Interviewer: The target is an SgcJ/EcaC family oxidoreductase from Alteromonadales.

Its sequence is: MSQQEVQAKLERWASAFADLTTANICALYDDNASLWGTVSSRKRDSPELIKDYFSQIFTFEDRQVQINSSDIRIFGNVAICNGLYTLHWNKDGKTLTTSARFSIVYRKQNRGWLIVEHHSSAVPTEL

The starting minibinder is: NEEEAEEIIDAFFDYLEDALDSIQADYKELKEKGGGDPKLAASFMRMVGSALSNAIRLYRLLAKELEELSQ

The two are predicted to dock like this:
Amino acid sequence: MSQQEVQAKLERWASAFADLTTANICALYDDNASLWGTVSSRKRDSPELIKDYFSQIFTFEDRQVQINSSDIRIFGNVAICNGLYTLHWNKDGKTLTTSARFSIVYRKQNRGWLIVEHHSSAVPTEL
Amino acid sequence: NEEEAEEIIDAFFDYLEDALDSIQADYKELKEKGGGDPKLAASFMRMVGSALSNAIRLYRLLAKELEELSQ
């Protein structure tokens, strides 16, 4: 089963979020991937746009991701990962915590599983 | 089966290799920026701590999978 490989890639994304540079987290995305990030109203559907998004995020200090839950379904060479994670970051002494719902679609290729779609949205405060 | 168990072990070691490469690159950059700065050193250590926490989470999930396969 490929669930373990995809779970490892999700954990790698989480650890790369805390990295000092954007190189490693950007490398997890396919060249044709799209990203709807938690803190951007703009779709990021090119390597340049995805790098720009993370370059903005990486101006925040002490970034961490806690994966609260994940569910992985495998459809051949495509995997769909859904879950909840909590984003922690700091800017200018202000500590921010954002709970978000995520959906990540992976596709298995020569380089292993890469992200082809990532949607992250803040959990609403009240419905 | 043996192929599933090997895939589990490989997935874990692939994570570890990637995480170590990132830690080593960040360590090199810290030294180049003047590694004596306590704020930069603390940030580096928190990044390492995050990578270790994720590794432990992955380990627990994969070890459970291996135990189930050994049934």

Designer: Every structure and outcome here is a computer prediction, with nothing measured in a laboratory.

Interviewer: What does L62P do in the binder's second helix?

Designer: It is predicted to be damaging. Binder L62 rests against target Q4, and with proline there the complex cannot be modelled reliably. Proline lacks the backbone NH that a helix uses for hydrogen bonding, so it probably distorts this segment. The starting design remains the baseline.

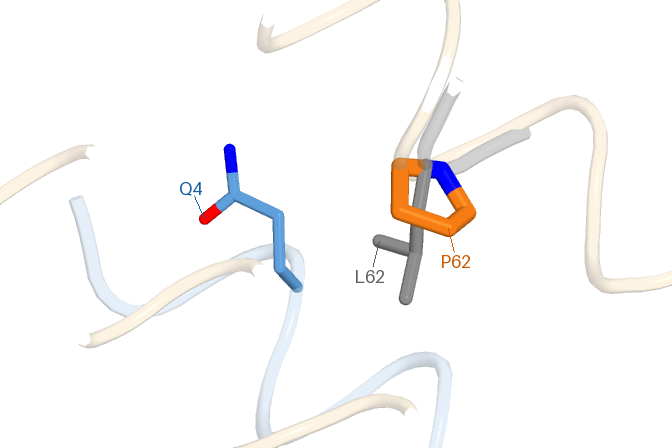
L62P near target Q4, overlaid on the earlier design's pose, with the old side chain gray, the new one orange and target residues blue. Only one of the repeated predictions is pictured each time, with dashes for its possible hydrogen bonds; a bond that most other predictions lack is treated as absent in the text.

Interviewer: What about E7D/S22L, in the first helix?

Designer: That variant comes out behind in the prediction. Binder E7 only grazes target M1, whereas binder S22 hydrogen-bonds to target R12 and N24. Leucine's side chain cannot make those bonds, which may be why no dependable binding mode emerges, though neither substitution is tested alone.

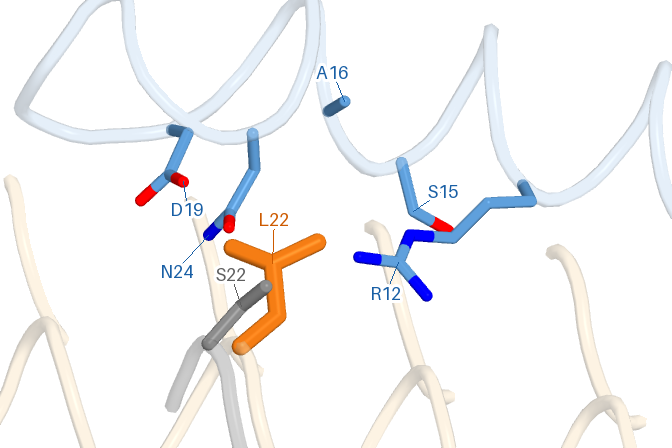
S22L with target R12, S15, A16, D19 and N24.

Interviewer: And Y15F/D18S/A19R/E29D, along the same helix?

Designer: It is a predicted loss. In the baseline, binder Y15 lies against target E11 and R12, binder D18 and, faintly, A19 also meet that arginine, and binder E29 brushes target T21. The variant's placement is uncertain. Removing an acid and adding a positive charge near target R12 could be unfavorable.

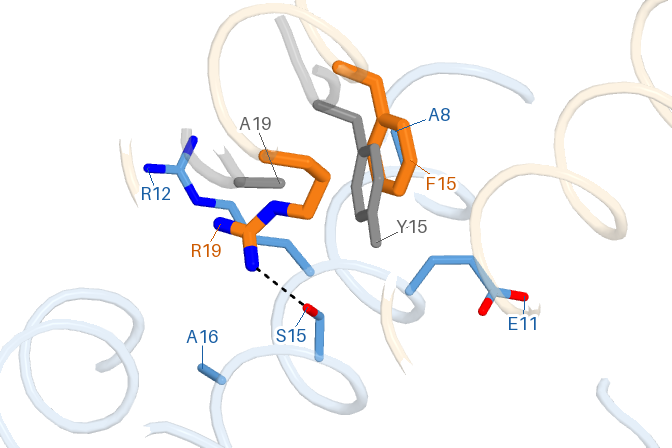
Y15F and A19R with target A8, E11, R12, S15 and A16.

Interviewer: How does E7R/D18Y/R46I/L61F fare?

Designer: The calculation disfavors it. Binder E7, D18 and L61 originally meet target M1, R12 and Q7 respectively, the first only lightly, while binder R46 forms a salt bridge with target D62. Isoleucine cannot keep that bridge, but without a trustworthy model of the new complex, the cause stays open.

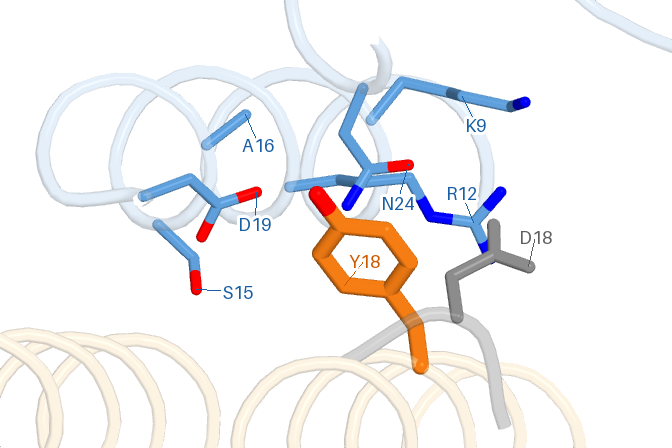
D18Y with nearby target residues, including K9, R12 and S15.

Interviewer: What happens with D26K/E29L/R46Q/L61I?

Designer: It is expected to reduce affinity. Binder D26 hydrogen-bonds to the backbone of target L20, close to the like-charged target D19. The other substitutions alter residues facing target T21, D62 and Q7. Lysine might seem suited to an acidic neighbor, yet the variant finds no convincing placement, so its contacts offer no explanation.

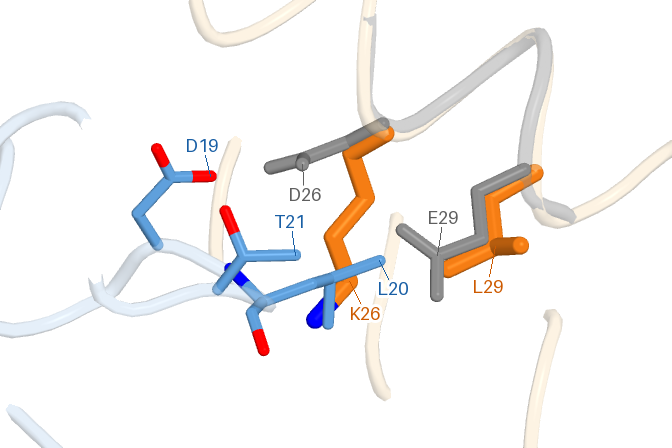
D26K and E29L overlaid on the earlier design's pose, with target D19, L20 and T21.

Interviewer: What about A25E/L62F, with a substitution in each helix?

Designer: This pair is predicted to be advantageous. Binder A25 has no lasting contact, but the longer glutamate hydrogen-bonds to target N24. Binder F62 keeps leucine's contact with target Q4 and extends to target Q7, while binder Y15 picks up target A8. Either substitution could help through its added reach, and both enter the baseline.

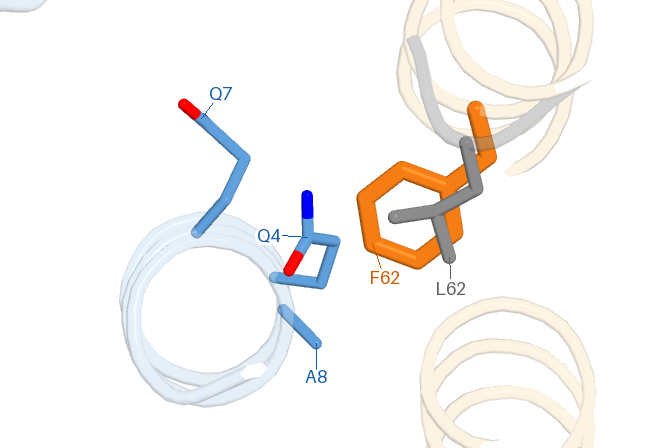
L62F with target Q4, Q7 and A8.

Interviewer: And D18F/E25Y?

Designer: That is a large predicted loss. Binder D18 leans on target R12 and binder E25 bonds to target N24; with aromatics in their places, no reliable complex appears. Bulky rings may suit this polar, positively charged patch less well than acids do.

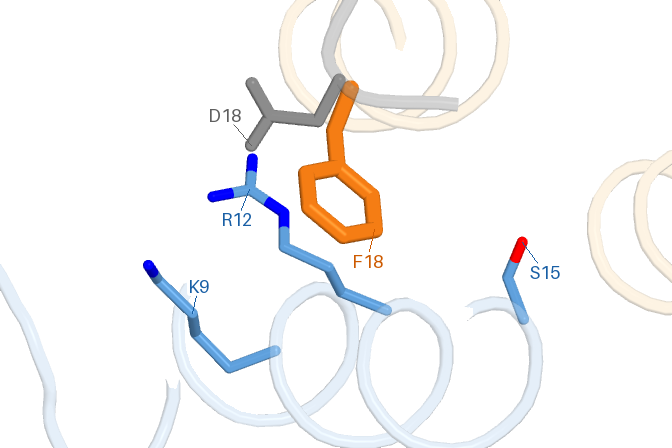
D18F with target K9, R12 and S15.

Interviewer: What does M47A do in the second helix?

Designer: It comes out ahead in the prediction. Methionine touches target A18, whereas alanine touches target D19 in the adjoining loop. Elsewhere, binder D18 gains a salt bridge to target K9, and binder A11 and S22 settle against target E5 and N24, although a contact with target M1 and a bond to the backbone of target I67 disappear. The smaller side chain plausibly lets the helices seat better. M47A is carried forward.

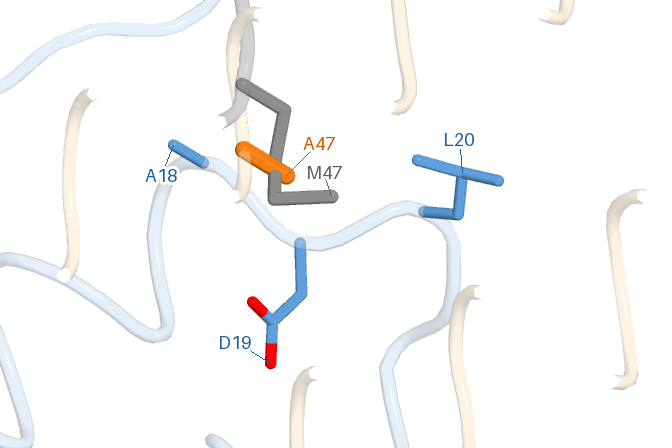
M47A with target A18, D19 and L20.

Interviewer: How about D18W/S22L/L58F/F62R?

Designer: It is strongly disfavored by the calculation, with no credible binding arrangement. The substitutions remove side chains that bond to target K9, R12 and N24, and replace the ring beside target Q4. Binder L58 nestles among target Q7, A8 and E11, where phenylalanine might be crowded. Any of these could contribute.

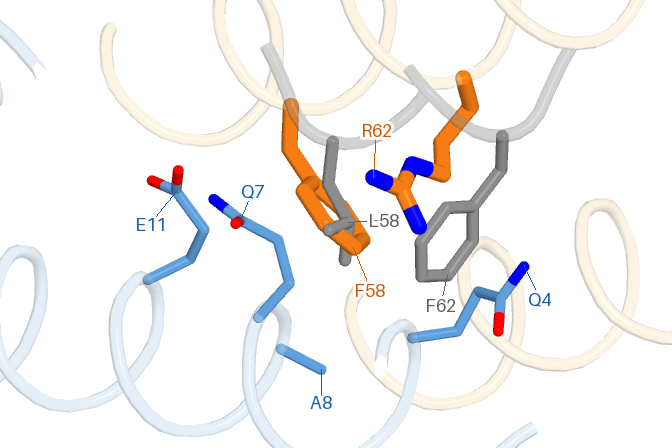
L58F and F62R with target Q4, Q7, A8 and E11.

Interviewer: And Y15T/E65L?

Designer: This variant falls far behind in the prediction. Binder Y15 spans target A8, E11 and R12, while threonine holds no steady contact. Binder L65 still touches target Q4 but lacks glutamate's hydrogen bond, and binder I8 and A11 also lose that glutamine. New contacts with target A23 and S15 apparently cannot compensate.

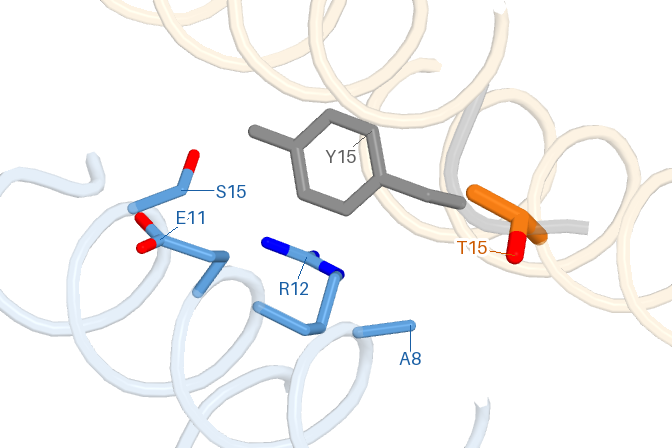
Y15T with target A8, E11, R12 and S15.

Interviewer: What comes of E4I/R57E?

Designer: The pair is predicted to be damaging. Binder R57 makes a salt bridge with target E11 and lies against target I67, while binder E4 merely skims target M1. Neither replacement keeps a stable contact. Reversing the charge opposite target E11 is the likelier cause, though it is not isolated.

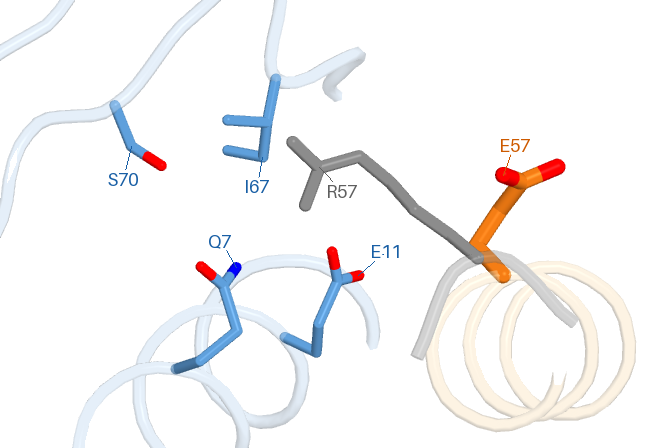
R57E with target Q7, E11, I67 and S70.

Interviewer: What about E4H/S43R?

Designer: It is predicted to be tolerated, with no clear change. Histidine loses the faint contact with target M1. Binder R43 meets target L20 more fully than serine does, but sits near the like-charged target R63, and binder K39 loses its salt bridge to target E61. These effects may cancel, and the baseline stands.

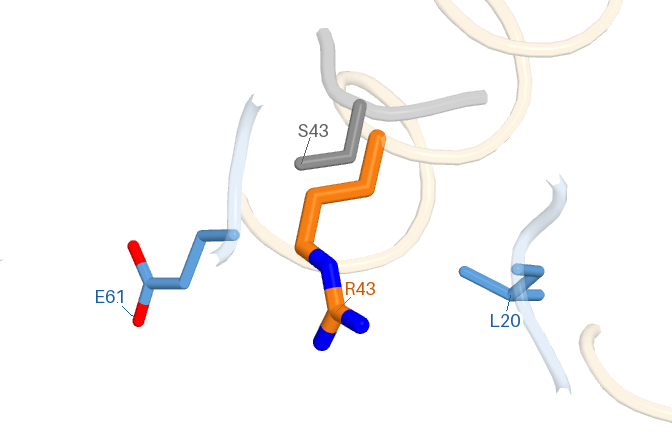
S43R with target L20 and E61.

Interviewer: And E25T/E29Y/S43F/F62Q?

Designer: It comes out about level in the prediction. Binder Y29 adds target L20 to glutamate's contact with target T21, and binder F43 reaches target E61 and D62. Binder T25, like the glutamate in this baseline, only grazes target N24, while binder Q62 loosens the contact with target Q4. The extra loop contacts bring no net benefit in this combination, so nothing is kept.

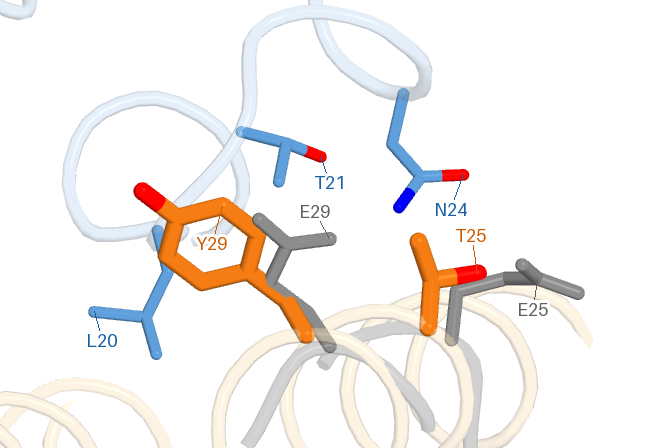
E29Y and E25T with target L20, T21 and N24.

Interviewer: How does D18E/N54S fare?

Designer: It is expected to enhance affinity. Binder E18 keeps aspartate's salt bridge to target K9 and adds one to target R12, probably through its greater length. Binder N54 simply rests against target E11 and S15, whereas serine hydrogen-bonds to both the side chain and backbone of target E11. Either could contribute, and both join the baseline.

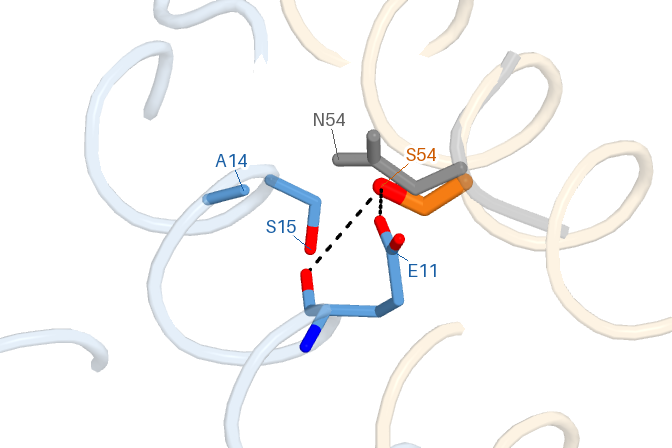
N54S with target E11, A14 and S15.

Interviewer: What happens with S22Q/D26V/F44M/S50Y?

Designer: It is predicted to be severely damaging. Binder Q22 keeps serine's bond to target R12 but trades target N24 for the backbone of target S15. Binder V26 and M44 still touch target L20, but valine cannot make aspartate's bond to its backbone. Binder position 50 shifts from target S15 to A18, D62 and Q64, and binder S54 loses its bond to the target backbone. Disrupted hydrogen bonding may outweigh the new contacts.

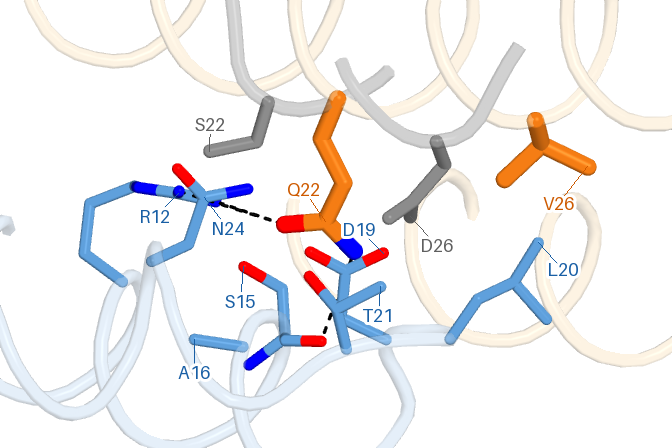
S22Q and D26V with target residues including R12, S15, D19, L20 and N24.

Interviewer: And D26N/A51Y?

Designer: The calculation favors it. Binder N26 preserves the bond to the backbone of target L20 and replaces a like-charge encounter with target D19 by a hydrogen bond. Binder A51 hardly reaches target S15, but tyrosine covers it and also bonds to target D19. Neutral donors seem to suit that acid, and both substitutions are carried forward.

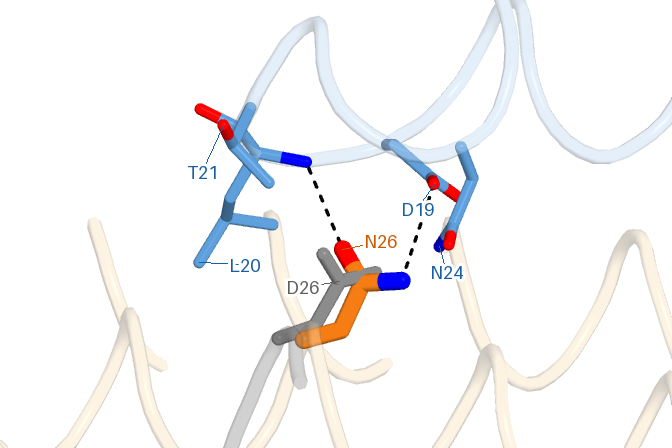
D26N with target D19, L20, T21 and N24.

Interviewer: What about Y15F/L20A/S50A/L61M?

Designer: This is a predicted gain. Binder F15 retains tyrosine's contacts with target A8 and R12 and recovers target E11, suggesting the hydroxyl is dispensable. Binder A50 and M61 keep their predecessors' contacts with target S15 and Q7, and binder position 20 has no steady partner either way. The contacts explain little of the gain. All four enter the baseline.

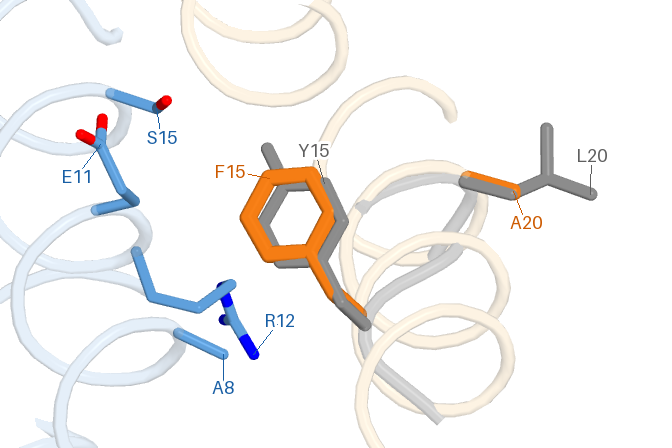
Y15F and L20A with target A8, E11, R12 and S15.

Interviewer: How does N26D/S43L do?

Designer: It comes out behind in the prediction. Aspartate restores the like charge beside target D19 and loses asparagine's hydrogen bonds. Binder L43 reaches target E61, where serine only brushes target L20, but binder L40 and F44 both lose that leucine. Repulsion from the loop would fit, although S43L may share the responsibility.

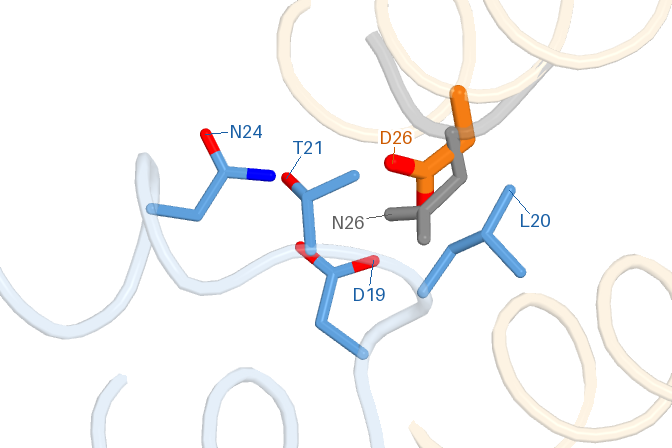
N26D with target D19, L20, T21 and N24.

Interviewer: And E18K/R46Q?

Designer: Predicted affinity is essentially unchanged. Binder K18 still lies along target R12 and binder Q46 against target D62, but the salt bridges to target K9, R12 and D62 vanish. The contacts do not explain why this costs so little; those bridges may matter less than they appear to. Neither substitution is kept.

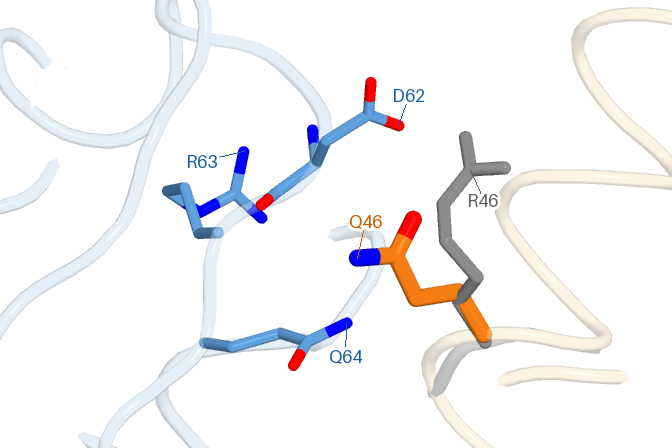
R46Q with target D62, R63 and Q64.

Interviewer: Which design is best overall?

Designer: The baseline carrying Y15F/D18E/L20A/A25E/D26N/M47A/S50A/A51Y/N54S/L61M/L62F comes out far ahead of the start in the prediction, with a confidently modelled interface.

Its sequence is: NEEEAEEIIDAFFDFLEEAADSIQENYKELKEKGGGDPKLAASFMRAVGAYLSSAIRLYRMFAKELEELSQ

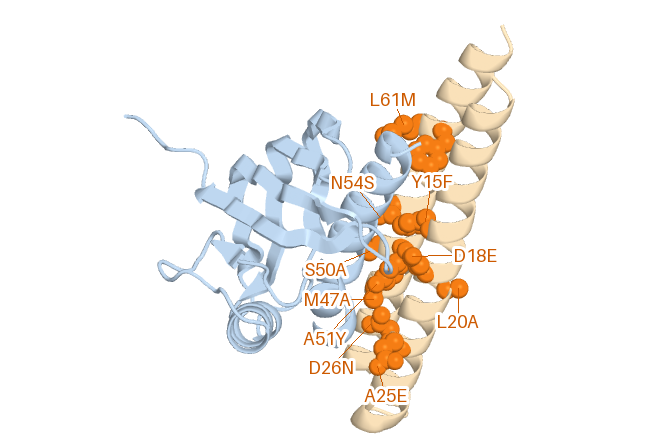
The whole final complex, with the target pale blue, the binder pale orange and side chains that differ from the start as orange spheres.

Interviewer: What does this target want from a binder?

Designer: The predictions favor two helices lying along the target's first helix and the loop after it. Against the target helix, they favor an aromatic ring at binder position 15, over target A8, E11 and R12, with a small hydrogen-bonding serine at binder position 54 and arginine at 57 facing target E11. Binder L58, M61 and F62 supply hydrophobic cover around target Q4, Q7 and A8, and binder E65 bonds to target Q4.

Toward the loop, they favor neutral donors, binder N26 and Y51, for target D19, and a small residue at binder position 47. Binder S22 links target R12 and N24, while binder L40 and F44 cover target L20. Long, flexible charged side chains of either sign appear acceptable at binder position 18, and binder positions 43 and 46 allow some variety.

The calculation disfavors proline at binder position 62, along with variants carrying threonine at 15, aromatics at 18, larger residues at 22, a charge or valine at 26, or an acid at 57. Only L62P and M47A are tested alone, so the other preferences are inferences from substitutions made together.